# Tuning a minibinder against a DUF5678 protein

The target is a DUF5678 domain-containing protein from Cyanophyceae, and the sequence used may be just one domain of it. The binding site spans helices, loops and strands, including a strand near the C-terminus.

Target sequence: MNLSSIDGIDIDRITYLQQQEALFEQAKPNLLEQYLGEFVAFENAVLDHDRDERKLAERIYKKYGDRDILIKQVLLRNPKFFVHI

Starting binder, 93 residues: MKWIDYVNIDDDDDDDDVILFEQDGNIINAYFLYKKGYYINIKLTLEKDDEEYRYVIEVSDSYIPYLKDFNSFYRKKMIDVVIKEVKKFLKNQ

Backbone model:
């Protein structure tokens, strides 16, 4: 099956989400000062925040509906894994 | 963004679970979007550690508030699945 020709791969959406991830990482030094350990709702900037991810996600869904808003924890370091080849 | 490959994750319940691989110079990025609601962004960097080469896999994941049934077990399970597929991708290079 040729998945590149099928509606199961949403390249435009993945591109948008990747761009938002990059913006989050660019903003991260400032976010660490304000929100360390909290979750933020992020689309171009912080829209809302909460210590409880589920409460934040529920507020964001109620306010914005089906929208590509990242719910991310503000951590000092992203998790890393190592693969020996 | 330049796509270099994609891999189906063998999940019999859903045929849109795909990891996309992209090369940007000396970095390989991998992207996985699960059920519209969980997004994993992966950065692969080849590095030398004490005379051995290894890939460093840096993971950044996000919940997107479509997925009402969020569970930390699914987060870890999905990361483990993605890492397994990344290892297969690297073996085939």
């Amino acid at each position: 099956m040729n998945l590149s020709s099928i509606d199961g791969i949403d390249i435009d959406r993945i591109t948008y989400l990747q761009q938002q991830e990059a913006l989050f990482e660019q903003a991260k030094p400032n976010l660490l000062e304000q929100y360390l350990g909290e979750f933020v709702a992020f689309e171009n900037a912080v829209l809302d925040h909460d210590r409880d991810e589920r409460k934040l996600a529920e507020r964001i869904y109620k306010k914005y509906g089906d929208r590509d808003i990242l719910i991310k924890q503000v951590l000092l370091r992203n998790p890393k894994f190592f693969v020996h080849i | 963004m330049k796509w270099i490959d994609y891999v189906n994750i063998d999940d019999d319940d859903d045929d849109d679970d795909v990891i996309l691989f992209e090369q940007d110079g000396n970095i390989i990025n991998a992207y996985f979007l699960y059920k519209k609601g969980y997004y994993i962004n992966i950065k692969l960097t080849l590095e030398k550690d004490d005379e051995e080469y290894r890939y460093v896999i840096e993971v950044s994941d996000s919940y997107i508030p479509y997925l009402k049934d969020f569970n930390s077990f699914y987060r870890k399970k999905m990361i483990d699945v993605v890492i397994k597929e990344v290892k297969k991708f690297l073996k085939n290079q």

All structures and binding effects here are computed, not measured. Each mutant is built on, and compared with, the best design so far, called the template.

## E58K

Where does E58K stand relative to the template?

Result: Far behind in predicted binding. Glu58, on the binder's fifth strand, hydrogen-bonds to target Asn78 and lies against target Lys80. The mutant has no reliable modelled pose. Losing that bond and placing two lysines together are plausible causes.

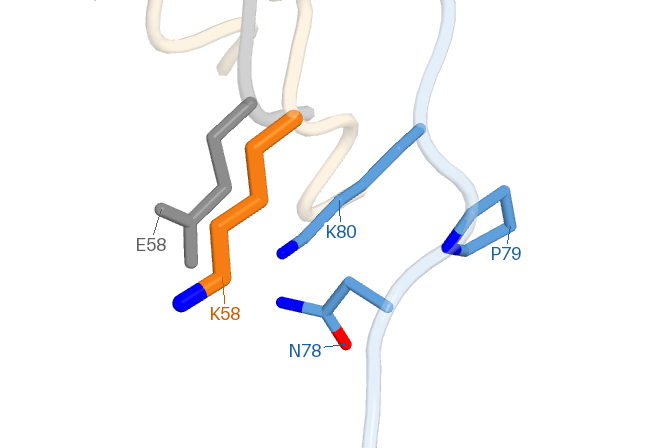
E58K beside target Asn78, Pro79 and Lys80, with the old side chain gray, the new one orange and target residues blue. Here and below, any dashes link polar atoms that lie close in one sampled model; some don't hold up in repeat predictions, and the text doesn't count them.

## Y66R

Is Y66R likely to reinforce the interaction?

Result: Yes, it is predicted to reinforce it. In a binder loop, Tyr66 rests against target Arg13, Asp66 and Arg67 and hydrogen-bonds to target Asp68. Arginine forms salt bridges with both aspartates, which probably outweighs having the like charge of Arg13 nearby. This mutant becomes the template.

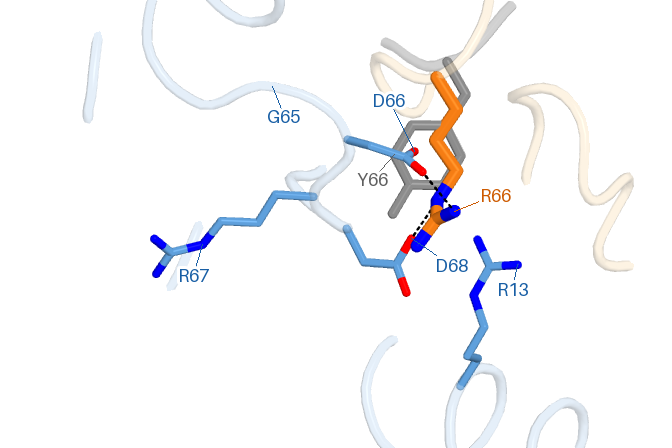
Y66R with target Arg13, Gly65, Asp66, Arg67 and Asp68.

## D61V and L67G

How do D61V and L67G together alter the interaction?

Result: The predicted interaction is about the same. Binder position 61, on the fifth strand, bonds to target Lys72 through its backbone, which valine also does. Binder loop residue Leu67 has no steady contact, and glycine only grazes target Tyr61 and Asp66. The template stays.

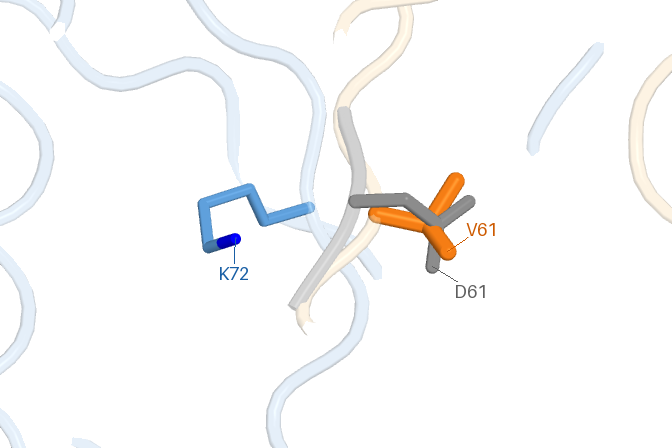
D61V beside target Lys72.

## V18D

Does V18D improve binding, or is it a liability?

Result: It is a large predicted liability. Val18, on the binder's second strand, lies against target Asp10 and Ile14, whereas aspartate touches target Ile9. The salt bridge from binder Lys35 to target Asp10 also disappears. Placing a charge among these residues may be costly in this template, though the contacts do not settle the cause.

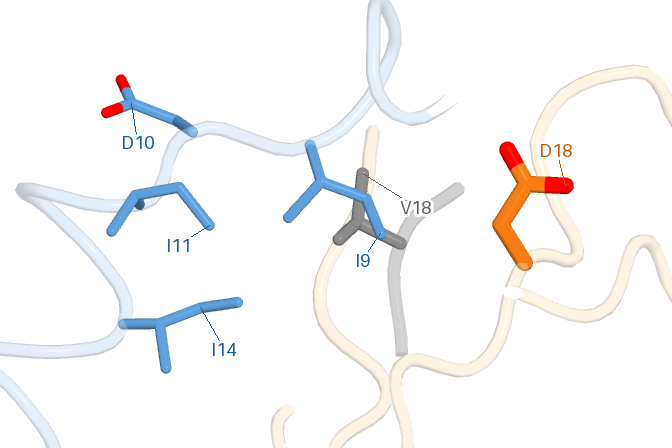
V18D with target Ile9, Asp10, Ile11 and Ile14.

## V7K and I57V

Where does the V7K and I57V mutant stand against the template?

Result: Behind it in predicted binding. Position 7, on the binder's first strand, has no steady target contact with either residue. On the fifth strand, Val57 keeps the isoleucine's backbone bond to target Phe81 and its packing with Phe81 and Val83. The smaller side chain may fit less snugly, but neither mutation is tested alone.

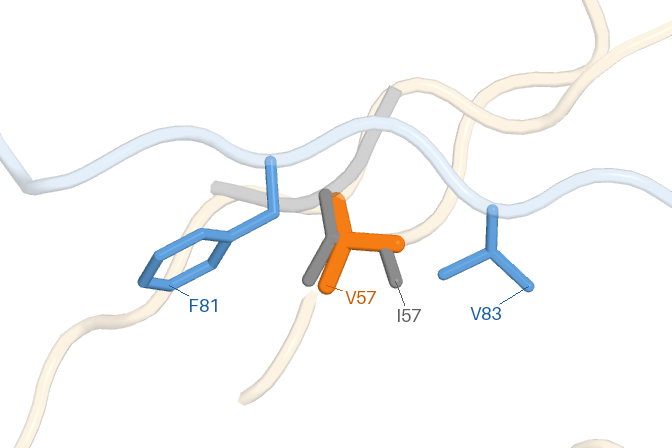
I57V beside target Phe81 and Val83.

## I4D

Is I4D likely to strengthen the interaction?

Result: No, it is predicted to undermine it severely. Ile4, on the binder's first strand, nestles against target Ile11, while aspartate finds no steady partner. This suggests that the position needs a nonpolar side chain.

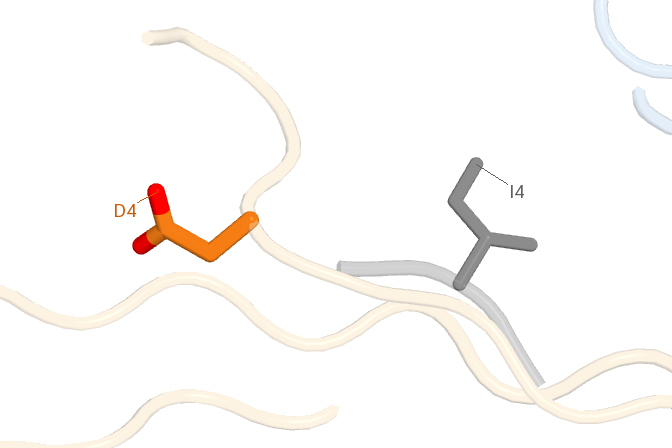
I4D, with the old binder laid onto the new pose and no target residue close enough to draw.

## Y39W

What does Y39W do to the interaction?

Result: The predicted interaction is diminished. Tyr39, on the binder's fourth strand, leans on target Leu17. Tryptophan also reaches target Ile14, Gln18 and Leu70, but binder Asp61 loses its backbone bond to target Lys72. The larger ring may disturb the neighboring fit, so extra contact need not help.

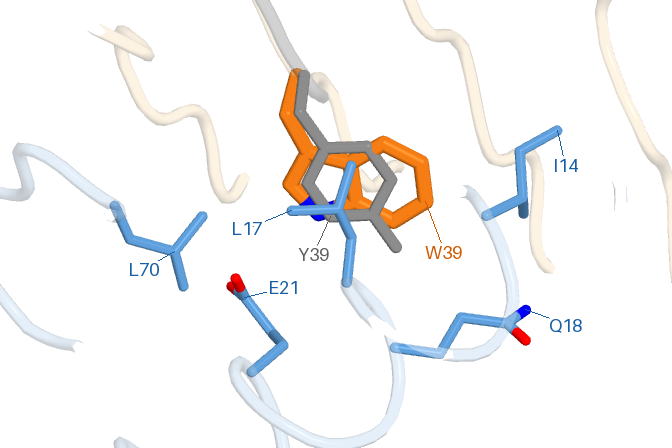
Y39W among target Ile14, Leu17, Gln18, Glu21 and Leu70.

## K35I and V59G

Do K35I and V59G improve binding, or are they a liability?

Result: The pair is a large predicted liability. In the template, binder loop residue Lys35 forms a salt bridge with target Asp10, while binder Val59 pairs its backbone with target Pro79 and touches target Phe81. The mutant yields no trustworthy pose. Isoleucine removes the charge and glycine tends to loosen strands, so either could contribute.

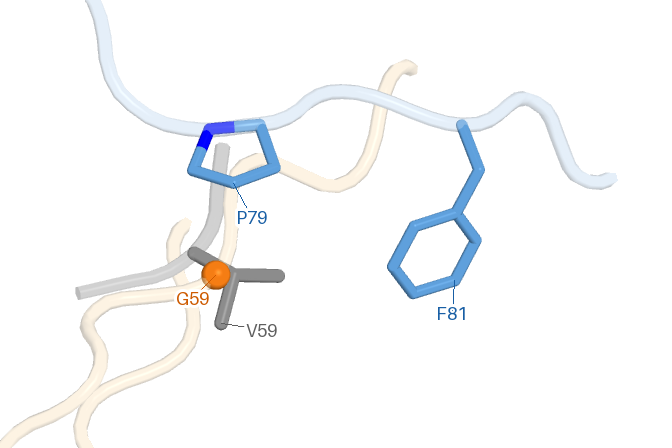
V59G beside target Pro79 and Phe81.

## Y53N and Y63F

Where do Y53N and Y63F leave the binder?

Result: About level with the template in predicted binding. At one end of the binder's fifth strand, Asn53 keeps the backbone pairing with target Ile85 and adds a hydrogen bond to that residue's backbone. At the other, Phe63 preserves the tyrosine's packing with target Ala57 and Ile71 and its backbone bond to Ile71. Opposing effects could cancel in such a pair. The template stays.

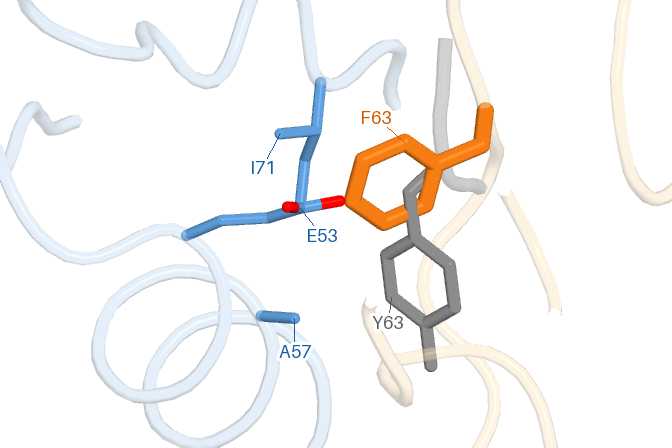
Y63F with target Glu53, Ala57 and Ile71.

## D69N

Is D69N likely to reinforce the interaction?

Result: No, the prediction is a weaker interaction. Binder loop residue Asp69 has no steady target contact, and asparagine just brushes target Arg54. Elsewhere, binder Glu58 trades its bond to target Asn78 for a salt bridge with target Lys80. The local contacts do not explain the decline.

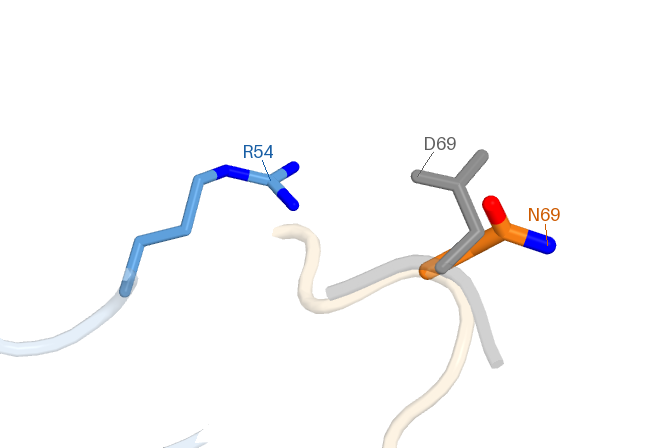
D69N near target Arg54.

## K35T and R66E

How do K35T and R66E change the interaction?

Result: It is diminished in the prediction. Binder Thr35 loses the lysine's salt bridge to target Asp10. Binder Glu66 gains one with target Arg13 but gives up those with target Asp66 and Asp68. The aspartates may be the more valuable partners, although the two mutations share the outcome.

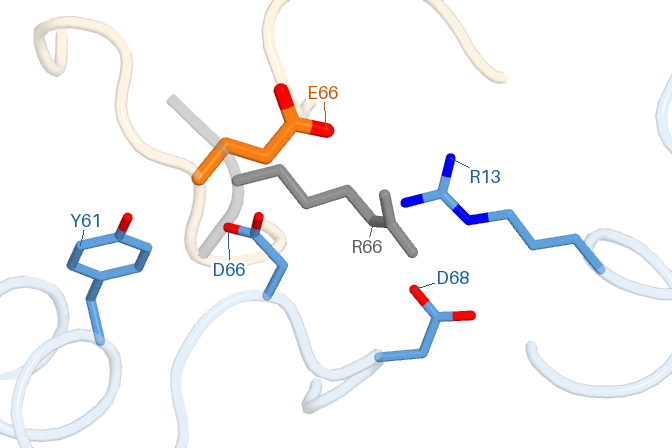
R66E with target Arg13, Tyr61, Asp66 and Asp68.

## E58I and V59L

Are E58I and V59L an improvement or a liability?

Result: Together they are a large predicted liability. Binder Ile58 still touches target Asn78 and Lys80 but cannot make the glutamate's hydrogen bond. Binder Leu59 retains its backbone pairing and Phe81 contact with the target, and adds packing on target Pro79. Alongside E58K, this hints that Glu58 matters, but leucine's bulk could also hurt.

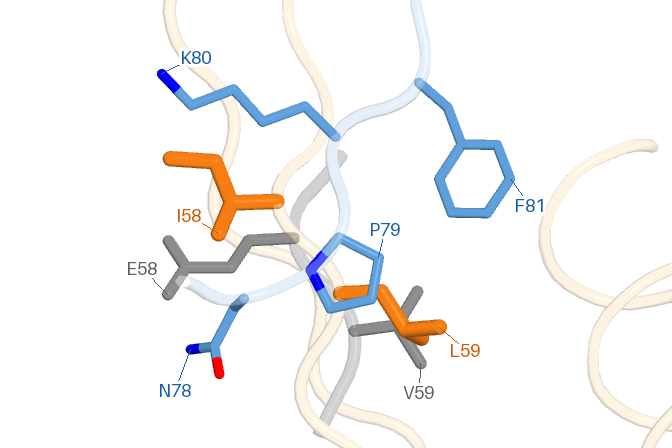
E58I and V59L with target Asn78, Pro79, Lys80 and Phe81.

## Y55P

Where does Y55P stand relative to the template?

Result: Behind it in predicted binding. Binder Tyr55 pairs its backbone with target Val83 and rests on target Ile85. Proline keeps a backbone bond and touches both residues. However, it lacks an amide hydrogen and restricts the backbone, which probably suits this paired strand poorly.

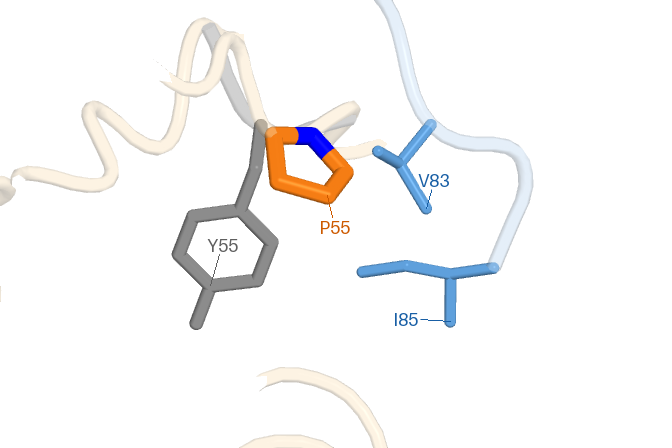
Y55P beside target Val83 and Ile85.

## Y31L

Is Y31L likely to reinforce the interaction?

Result: No, it is expected to undermine it. Tyr31, on the binder's third strand, lies against target Gln18, and leucine touches both Gln18 and target Ile14. Tyrosine's hydroxyl bonds to Gln18 in several other mutants, so a polar-tipped ring may suit this partly polar helix face better.

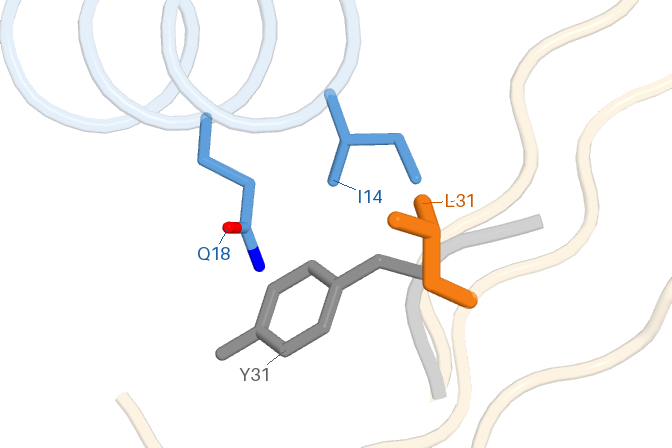
Y31L beside target Ile14 and Gln18.

## V18D and L67G

How do V18D and L67G together alter the interaction?

Result: The predicted interaction is enhanced. Binder position 18 gives up its contacts with target Asp10 and Ile14, and Gly67, like the leucine it replaces, has little contact, only skimming target Tyr61. Elsewhere, binder Leu20 meets target Ile9, binder Tyr31 meets target Ile14, and binder Glu22 hydrogen-bonds to target Gln18.

Since V18D alone fares far worse, its effect depends on L67G. Glycine's flexibility may let the binder settle with the aspartate clear of the target, but that is an inference. Both mutations enter the template.

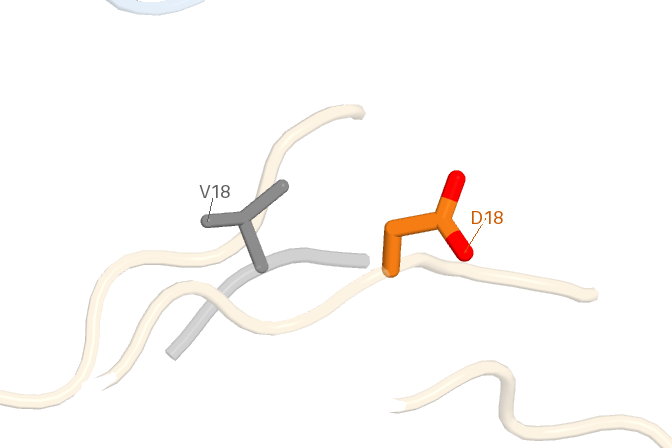
V18D, with the old binder laid onto the new pose and no target residue near enough to show.

## Y63F

Does Y63F alone improve binding, or is it a liability?

Result: It is a predicted liability. Binder Phe63 keeps the tyrosine's contacts with target Ala57 and Ile71, so these do not explain the cost of removing the hydroxyl. The earlier level outcome involves both Y53N and a different template.

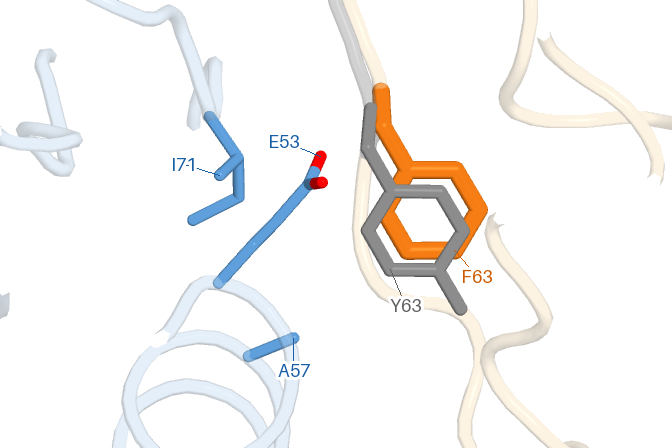
Y63F alone, with target Glu53, Ala57 and Ile71.

## Y63F and I83L

Where does the Y63F and I83L mutant stand against the template?

Result: Far behind in predicted binding. Binder position 63 again keeps its contacts. In the binder's helix, Leu83 touches target Phe81 as isoleucine does, while binder Lys91 loses contact with target Val83. The drop exceeds that of Y63F alone, suggesting that leucine's different branching adds a cost in this combination.

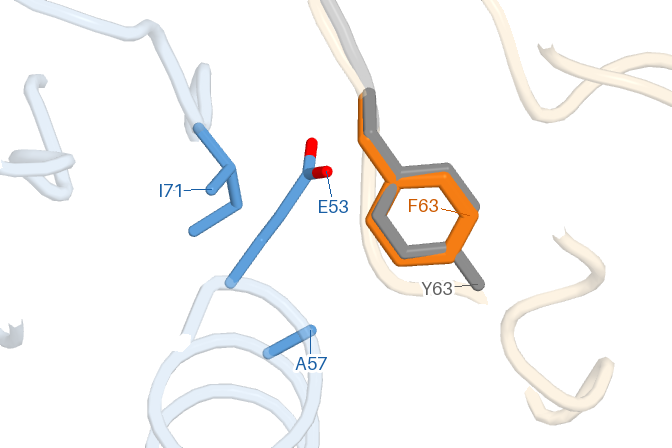
Y63F in the mutant also carrying I83L, with target Glu53, Ala57 and Ile71.

## D61V

Is D61V alone likely to reinforce the interaction?

Result: No, the prediction leaves it about as is. Binder Val61 loses the backbone bond to target Lys72 and only lightly touches Lys72 and target Ile71. Both mutants carrying D61V come out level, suggesting that the aspartate side chain contributes little. The template stays.

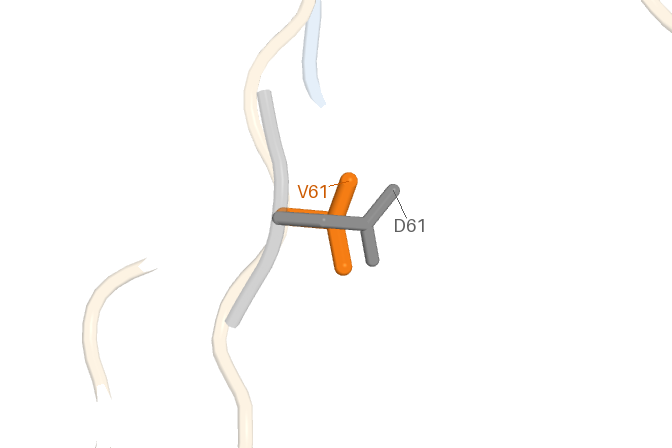
D61V, with no target residue close enough to draw.

## The best design

The best design carries Y66R, V18D and L67G. Its predicted binding is far better than that of the starting binder, and its interface is modelled with confidence.

Final sequence: MKWIDYVNIDDDDDDDDDILFEQDGNIINAYFLYKKGYYINIKLTLEKDDEEYRYVIEVSDSYIPRGKDFNSFYRKKMIDVVIKEVKKFLKNQ

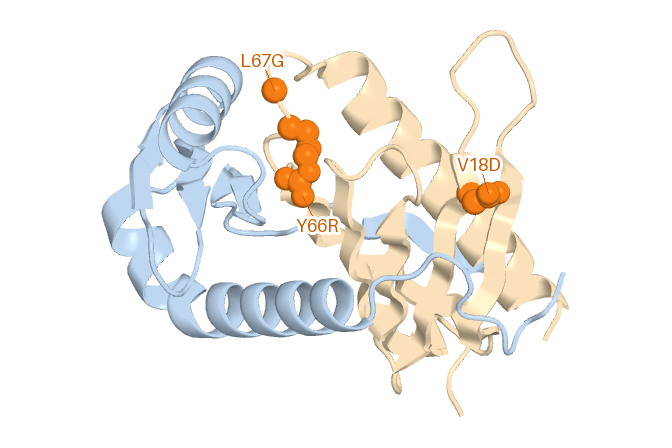
The final complex, with the target pale blue, the binder pale orange and side chains that differ from the start as orange spheres.

## What this target wants

The predictions favor an intact fifth strand in the binder. Its positions 53, 55, 57 and 59 pair with the backbone of target Ile85, Val83, Phe81 and Pro79, and position 63 pairs with target Ile71. They favor keeping Tyr55 and Tyr63, polar Glu58 beside target Asn78 and Lys80, and the branched, nonpolar binder residues Ile57, Val59 and Ile83 around target Phe81.

Toward the target's N-terminal region, the predictions favor nonpolar Ile4 on the binder, with tyrosines at 31 and 39 against the helix bearing target Ile14, Leu17 and Gln18. In the binder's loop, they favor positive Arg66 facing target Asp66 and Asp68, and retaining Asp69. Binder position 61 tolerates aspartate or valine.

The predictions argue against lysine at binder position 58, proline at 55, aspartate at 4, leucine at 31 and tryptophan at 39. Mutants replacing binder Lys35 or Val59 also fall behind, though always with a second mutation present. Aspartate at binder position 18 is favored only in the company of Gly67.